# Reading an antibody interface on gamma-glutamylcyclotransferase

The surface we are looking at combines a patch of aromatic side chains, a recess lined with polar groups, and a charged loop along one edge. It belongs to gamma-glutamylcyclotransferase from a Pseudobdellovibrionaceae bacterium, and an antibody Fv covers it, mostly with heavy CDR3.

The target sequence: MKNYIIGYGSLINTESQNITGQTLSSQPVFLQGYSRSWSVIYDDLQFCALGVYQNKSSQINVVLFEVENMQVFDQREHGYTRVELDRNLLTVWNQNEKIPATGKIWIYLPYEEKFGKPSEKHFIWQSYIDVILMGCLSVDDKFAQEFMKTTTGYRPEFLKEDRRDSAYLKALKTYNPETVDQILAGARQD

The starting antibody: VH: EVQLLESGGGVVQPGGSLRLSCAASGFSLSTLSNNWVRQAPGRGLEWVSAISLSGDKLYYADSVKGRFTISRDNSKNTLYLQMNSLRAEDTAVYYCAKNSPVFFSSRAVSYIAYWGQGTLVTVSS VL: DIVMTQSPLSLPVTPGEPASISCRSSQSVLDSRGDNYLDWYLQKPGQSPQLLIYLADIRDSGVPDRFSGSGSGTDFTLKISRVEAEDVGVYYCMQRVQTPYTFGQGTRLEIK

Here is the predicted structure of the unmutated complex.
Amino acid sequence: MKNYIIGYGSLINTESQNITGQTLSSQPVFLQGYSRSWSVIYDDLQFCALGVYQNKSSQINVVLFEVENMQVFDQREHGYTRVELDRNLLTVWNQNEKIPATGKIWIYLPYEEKFGKPSEKHFIWQSYIDVILMGCLSVDDKFAQEFMKTTTGYRPEFLKEDRRDSAYLKALKTYNPETVDQILAGARQD
Amino acid sequence: EVQLLESGGGVVQPGGSLRLSCAASGFSLSTLSNNWVRQAPGRGLEWVSAISLSGDKLYYADSVKGRFTISRDNSKNTLYLQMNSLRAEDTAVYYCAKNSPVFFSSRAVSYIAYWGQGTLVTVSS
Amino acid sequence: DIVMTQSPLSLPVTPGEPASISCRSSQSVLDSRGDNYLDWYLQKPGQSPQLLIYLADIRDSGVPDRFSGSGSGTDFTLKISRVEAEDVGVYYCMQRVQTPYTFGQGTRLEIK
């Protein structure tokens, strides 16, 4: 039986997926019934990450990727709630693709006690959002724009600059900070 | 180009003092933790000291506690190691090293990602 | 302090052959989240150390895939599937689950 995971933040990027575990395929999809925001805080490294929560009136763009071994992802995501999704919540991003008819679809949800906001104690790290947006751009420009439009709580005053010394960015085969900056600036002008 | 460059090494008598500097260029030292690691001639690596991201937590190996002080001047982008009451066993090449983050789907970790070229400290009479 | 013990300390290898280096810690290097805080470094002759593997099994960017790390808790292994001349140097494991951070003694890899 095949297993699929929803990537809604850094797991949108296939190179980031492969740091966590082996993946077989990835496709862009819409996920109905969830909202995405800059909302999960970690005191380690003073980090604010993306989170999702159930919201019946919302839709976000995500990736659906097939994994060979769920146990590797469960180990890396321990402390998160793994939830099975109804495939009827998914629709394709690319008209020529199909949602898998069989297999199980999983999403990792943060615990509510981890919820917070970007602040002077919990930064949006530049390299983190770069990896996410490069993942979005690998789908297409519209996917990156949709990510910004459907993700709330972005606060550029709490970006922490680390592009020059980020080993995380060294893992990317394709990296274009100028394009990322245009997307971030363009979202503000809307 | 990103670079860490140590300086301040030299020859000193036992009981003496030296101050090592590590100048960073091409990136900021304050983005994450910084370390000093040393290597005695012909010997292995020994971690000496670290300073946290915010600079408010300082850590030392037992062999140097009370004698060495780590500090960082963010405005000069420079890491320091003040070494007092030096002993022969402190003879080593001293490396400056900086942590870098990686962000998994749901967490962040750091590891020592960048190393300087080292500066030699010789303690002998 | 956590003591890190490497074996072998000297490892002569014929080019093209595999190599394996063991690292054992006196205490578990697992953190509360289940991550193994064990890293591998290579120091080539006349150079500063460079990172190869972090968290026991994750290759740093740019490190060839002939290098792999494995293990958990207290017992860890670095493998090189086919040794090349450029792999000569001293390999160190290091734990950073708690201060003071500690290195193994080093394994000198040499070409026969």

None of these binders has been made or assayed; structures and outcomes alike are computed. Numbering runs sequentially along each chain, without an antibody scheme. Each trial modifies the current lead, initially the starting antibody, and is compared with it.

## Around target Trp125

We begin with heavy proline 101 to valine, alanine 108 to proline and serine 110 to alanine, which come out behind in the prediction. Val101 still rests on target Trp125, and Pro108 adds contact with target Tyr42. However, heavy Phe104 and Ser106 lose backbone hydrogen bonds, suggesting a disturbed loop.

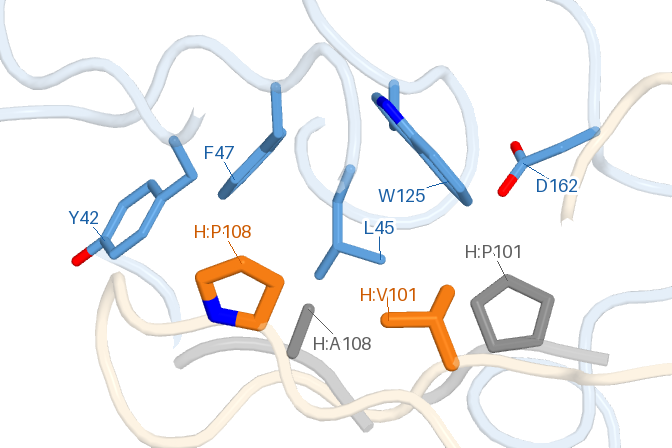
Heavy alanine 108 to proline and proline 101 to valine near target Tyr42, Phe47 and Trp125, with old side chains gray, new ones orange and target residues blue. These views use one predicted model apiece and draw its polar contacts as dashes; the text follows the consensus of the predictions, so the two can differ.

Next come heavy phenylalanine 27 to isoleucine, leucine 53 to isoleucine and phenylalanine 103 to arginine. The prediction puts them far behind. Phe103 nestled among target Phe47, Trp125, Tyr128 and Tyr168, whereas arginine only grazes target Ala167. The pose shifts, and heavy Lys98 loses its salt bridge to target Asp165. Losing the aromatic packing is a plausible cause, though not an isolated one.

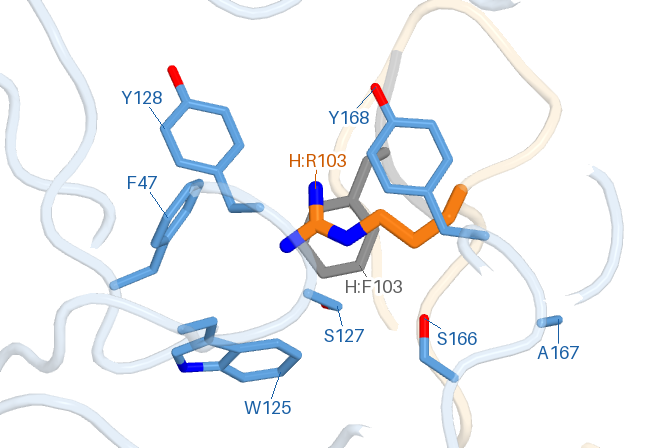
Heavy phenylalanine 103 to arginine near target Trp125, Tyr128 and Tyr168, with the old binder overlaid on the new pose.

Heavy leucine 53 to proline, alone, also lands far behind in the prediction. This CDR2 residue trades target Trp125 and Lys160 for Gln46, and CDR3 loses packing against target Leu45 and Arg76. Proline may be too short and rigid here.

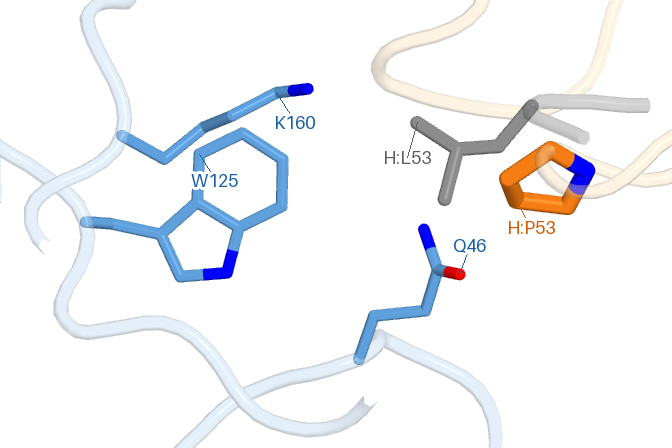
Heavy leucine 53 to proline beside target Gln46, Trp125 and Lys160.

## Along the target's Asp165 loop

Heavy glycine 26 to isoleucine comes out ahead in the prediction and becomes the current lead. Both residues merely brush target Arg164. Elsewhere, heavy Tyr114 gains packing on target Lys170 while heavy Phe104 loses a hydrogen bond, so the contacts offer no clear explanation.

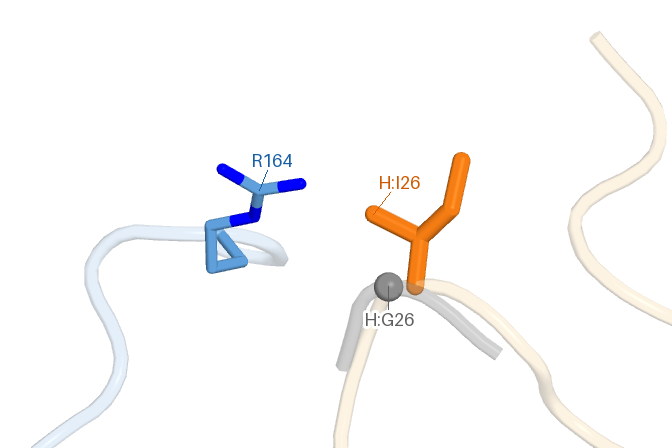
Heavy glycine 26 to isoleucine beside target Arg164.

With heavy tyrosine 111 to leucine, the prediction is about level, and we keep the current lead. Tyrosine lay against target Ala167, which leucine hardly reaches. That contact apparently contributes little.

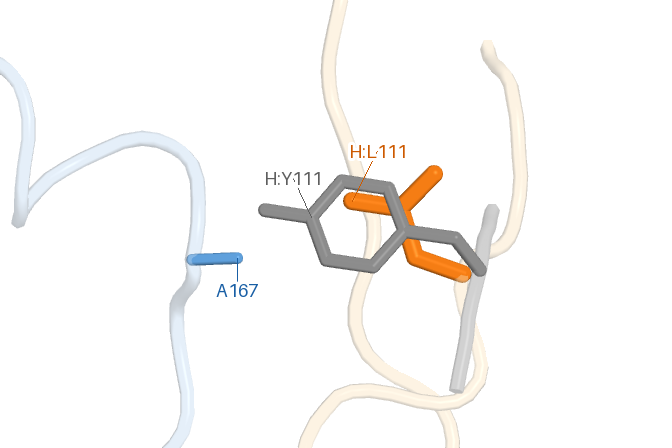
Heavy tyrosine 111 to leucine beside target Ala167.

## Across the heavy-chain footprint

Heavy leucine 53 to isoleucine, lysine 98 to leucine and serine 106 to leucine fall behind in the prediction. Leu106 reaches target Tyr8, Leu11 and Tyr108 but has no hydroxyl for target Glu77. Leu98 gives up the Asp165 salt bridge, and Ile53 leaves Trp125 for Leu45. The added packing seemingly cannot repay these losses.

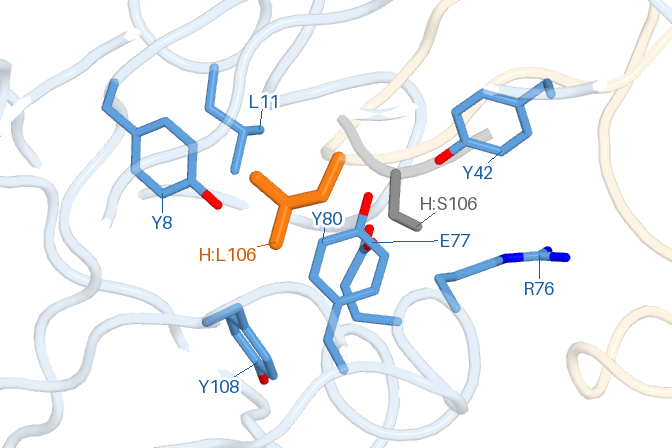
Heavy serine 106 to leucine among target Tyr8, Leu11, Glu77 and Tyr80.

Now take heavy leucine 53 to methionine, proline 101 to valine and serine 110 to aspartate. They come out ahead in the prediction, and all are carried forward. Flexible methionine spans target Leu45, Gln46 and Trp125, while Val101 and Asp110 keep their predecessors' partners. Heavy Ser105 gains a backbone hydrogen bond to target Tyr128. Val101 also appeared in a losing trial, a reminder that we are judging combinations.

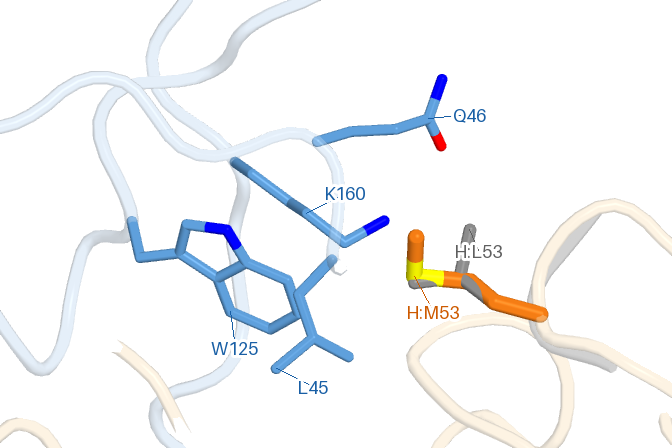
Heavy leucine 53 to methionine beside target Leu45, Gln46 and Trp125.

Heavy serine 28 to tyrosine leaves the prediction essentially unchanged and is not kept. Serine skimmed target Asp165; the ring lies against target Arg164. Extra contact at this edge brings no evident benefit.

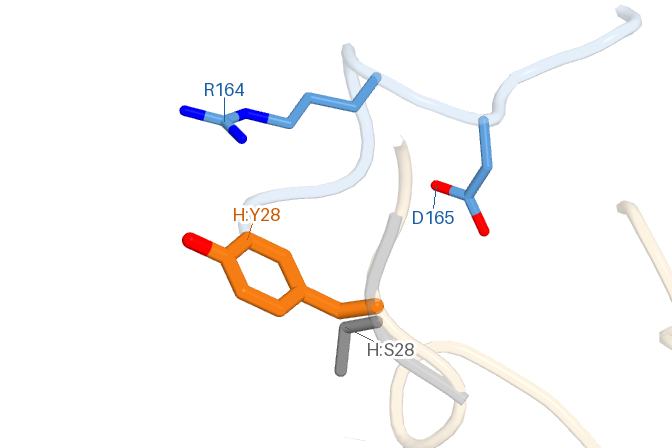
Heavy serine 28 to tyrosine near target Arg164 and Asp165.

## Heavy CDR3 and the neighboring light chain

Heavy phenylalanine 103 to leucine and serine 106 to glutamate, with light glycine 34 to lysine, come out far behind in the prediction. Leu103 retains most of its aromatic neighbors but loses Trp125. Glu106 hydrogen-bonds to the backbone of target Gly9 and Ser10, yet sits close to Glu77, where like charges probably repel. Light Lys34 replaces a backbone hydrogen bond to target His78 with packing.

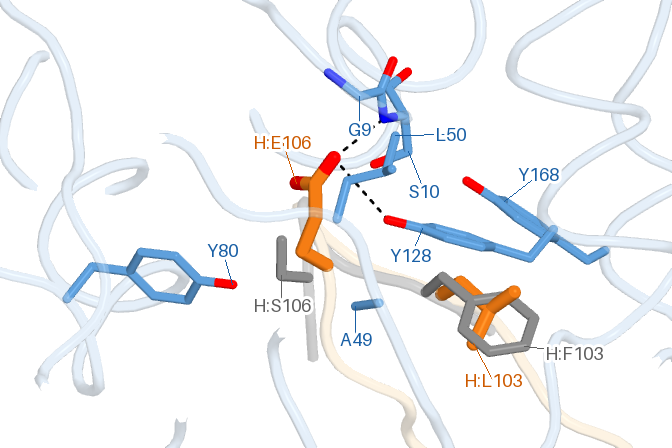
Heavy serine 106 to glutamate and phenylalanine 103 to leucine near target Gly9, Ser10, Tyr128 and Tyr168.

For heavy lysine 98 to tyrosine and serine 100 to tryptophan, with light isoleucine 58 to glutamine, the prediction falls far behind. No reliable pose emerges, so we know only what was there before: Lys98 paired with Asp165, Ser100 bonded to the backbone of target Asp165 and Ala167, and light Ile58 touched Arg76. Bulky rings may not fit against that loop.

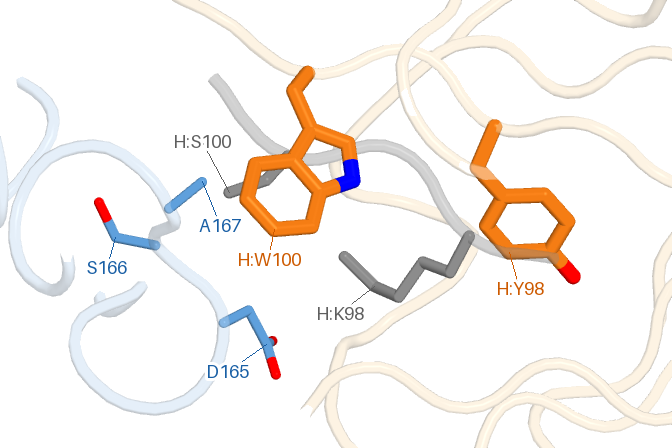
Heavy serine 100 to tryptophan and lysine 98 to tyrosine near target Asp165, Ser166 and Ala167.

Heavy lysine 98 to tyrosine, phenylalanine 103 to valine and arginine 107 to tyrosine likewise end far behind in the prediction. The placement is again too uncertain to read. The substitutions remove the charge facing Asp165, the ring in the aromatic patch and an arginine that bonded to the backbone of target Arg76, so we cannot apportion blame.

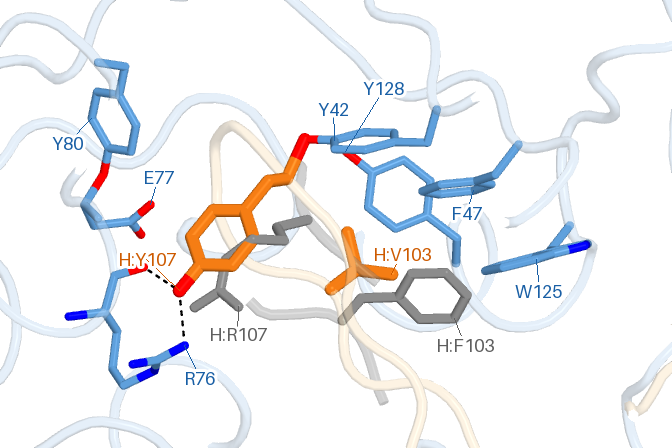
Heavy phenylalanine 103 to valine and arginine 107 to tyrosine near target Phe47, Arg76 and Trp125.

Heavy phenylalanine 104 to threonine and tyrosine 114 to histidine, plus light arginine 33 to lysine, trail far behind in the prediction. Small threonine cannot reproduce the ring's packing on target Ile19 and Arg76. His114 loses the hydrogen bond to Ala167, and light Lys33 lacks arginine's salt bridge to target Asp44. These losses may add up.

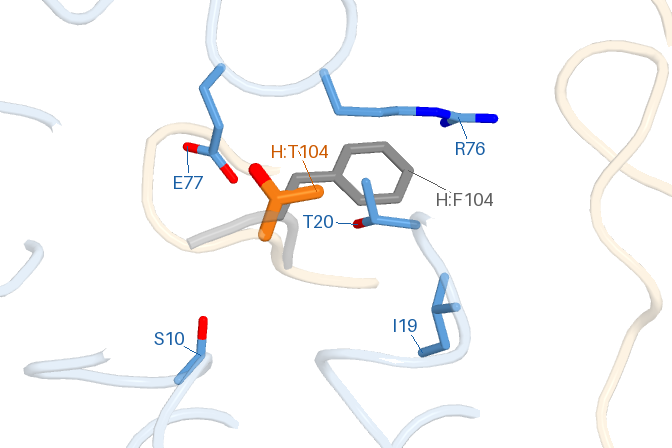
Heavy phenylalanine 104 to threonine near target Ile19 and Arg76.

## The recess at target Ser10

Heavy serine 105 to leucine and aspartate 110 to serine, with light aspartate 57 to serine, come out behind in the prediction. Leu105 packs more widely, against target Tyr8, Leu11 and Tyr80, but forfeits backbone hydrogen bonds to Ser10 and Tyr128. Heavy Ser110 scarcely meets Leu45, and light position 57 exchanges its salt bridge with Arg76 for a hydrogen bond.

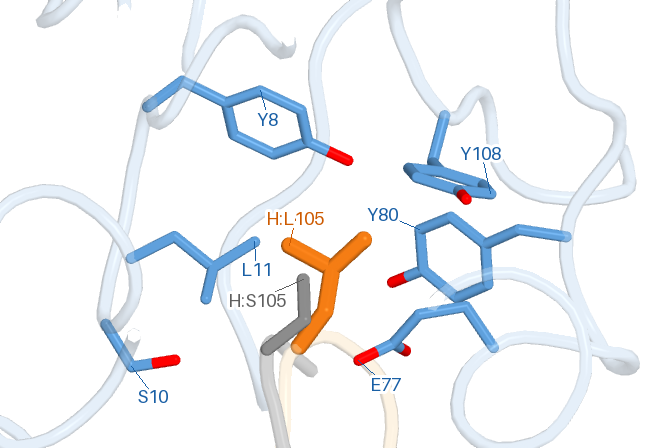
Heavy serine 105 to leucine among target Ser10, Leu11, Glu77 and Tyr80.

Heavy serine 105 to aspartate and arginine 107 to lysine, with light tyrosine 37 to leucine, move ahead in the prediction and become the current lead. Asp105 hydrogen-bonds to the backbone and hydroxyl of Ser10 and to Tyr128, suggesting that this spot suits a short hydrogen-bond acceptor. Lys107 packs on Arg76 in place of arginine's hydrogen bonds, and light position 37 has no lasting target contact either way. The credit belongs to the set.

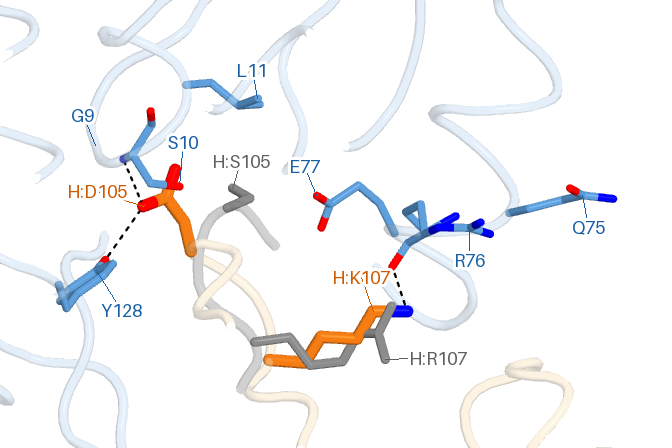
Heavy serine 105 to aspartate and arginine 107 to lysine near target Ser10, Arg76 and Tyr128.

## What the target asks of a binder

That design is the best overall, far ahead of the start in the prediction, with a confidently modelled interface. It carries heavy Ile26, Met53, Val101, Asp105, Lys107 and Asp110, and light Leu37.

Its sequence: VH: EVQLLESGGGVVQPGGSLRLSCAASIFSLSTLSNNWVRQAPGRGLEWVSAISMSGDKLYYADSVKGRFTISRDNSKNTLYLQMNSLRAEDTAVYYCAKNSVVFFDSKAVDYIAYWGQGTLVTVSS VL: DIVMTQSPLSLPVTPGEPASISCRSSQSVLDSRGDNLLDWYLQKPGQSPQLLIYLADIRDSGVPDRFSGSGSGTDFTLKISRVEAEDVGVYYCMQRVQTPYTFGQGTRLEIK

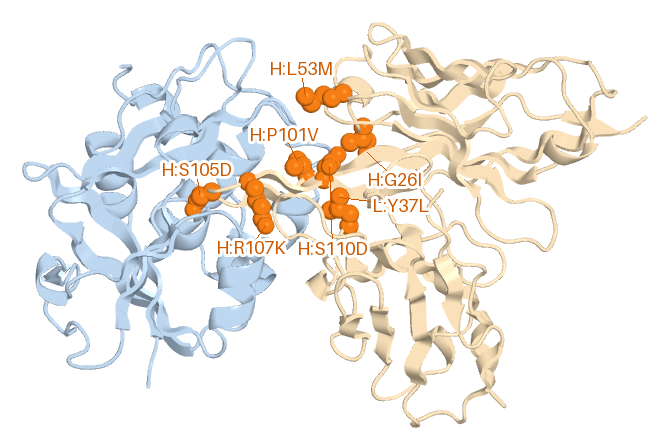
The final complex, with the target pale blue, the binder pale orange and side chains that differ from the start as orange spheres.

The predictions favor an interface carried by heavy CDR3, although most of the evidence comes from grouped substitutions. They favor phenylalanine at heavy 103 for the aromatic patch and at 104 for target Ile19 and Arg76. Small polar residues suit the recess, with aspartate at heavy 105 facing target Ser10 and serine at 106 facing Glu77. Heavy Lys98, Ser100 and Tyr114 supply a positive charge and hydrogen bonds to the target's Asp165 loop, while a flexible hydrophobic residue at heavy 53 bridges target Leu45 and Trp125.

They disfavor proline at heavy 53 and, less certainly, leucine at 105 or 106, an acid at 106, and losing either phenylalanine or the charge at 98.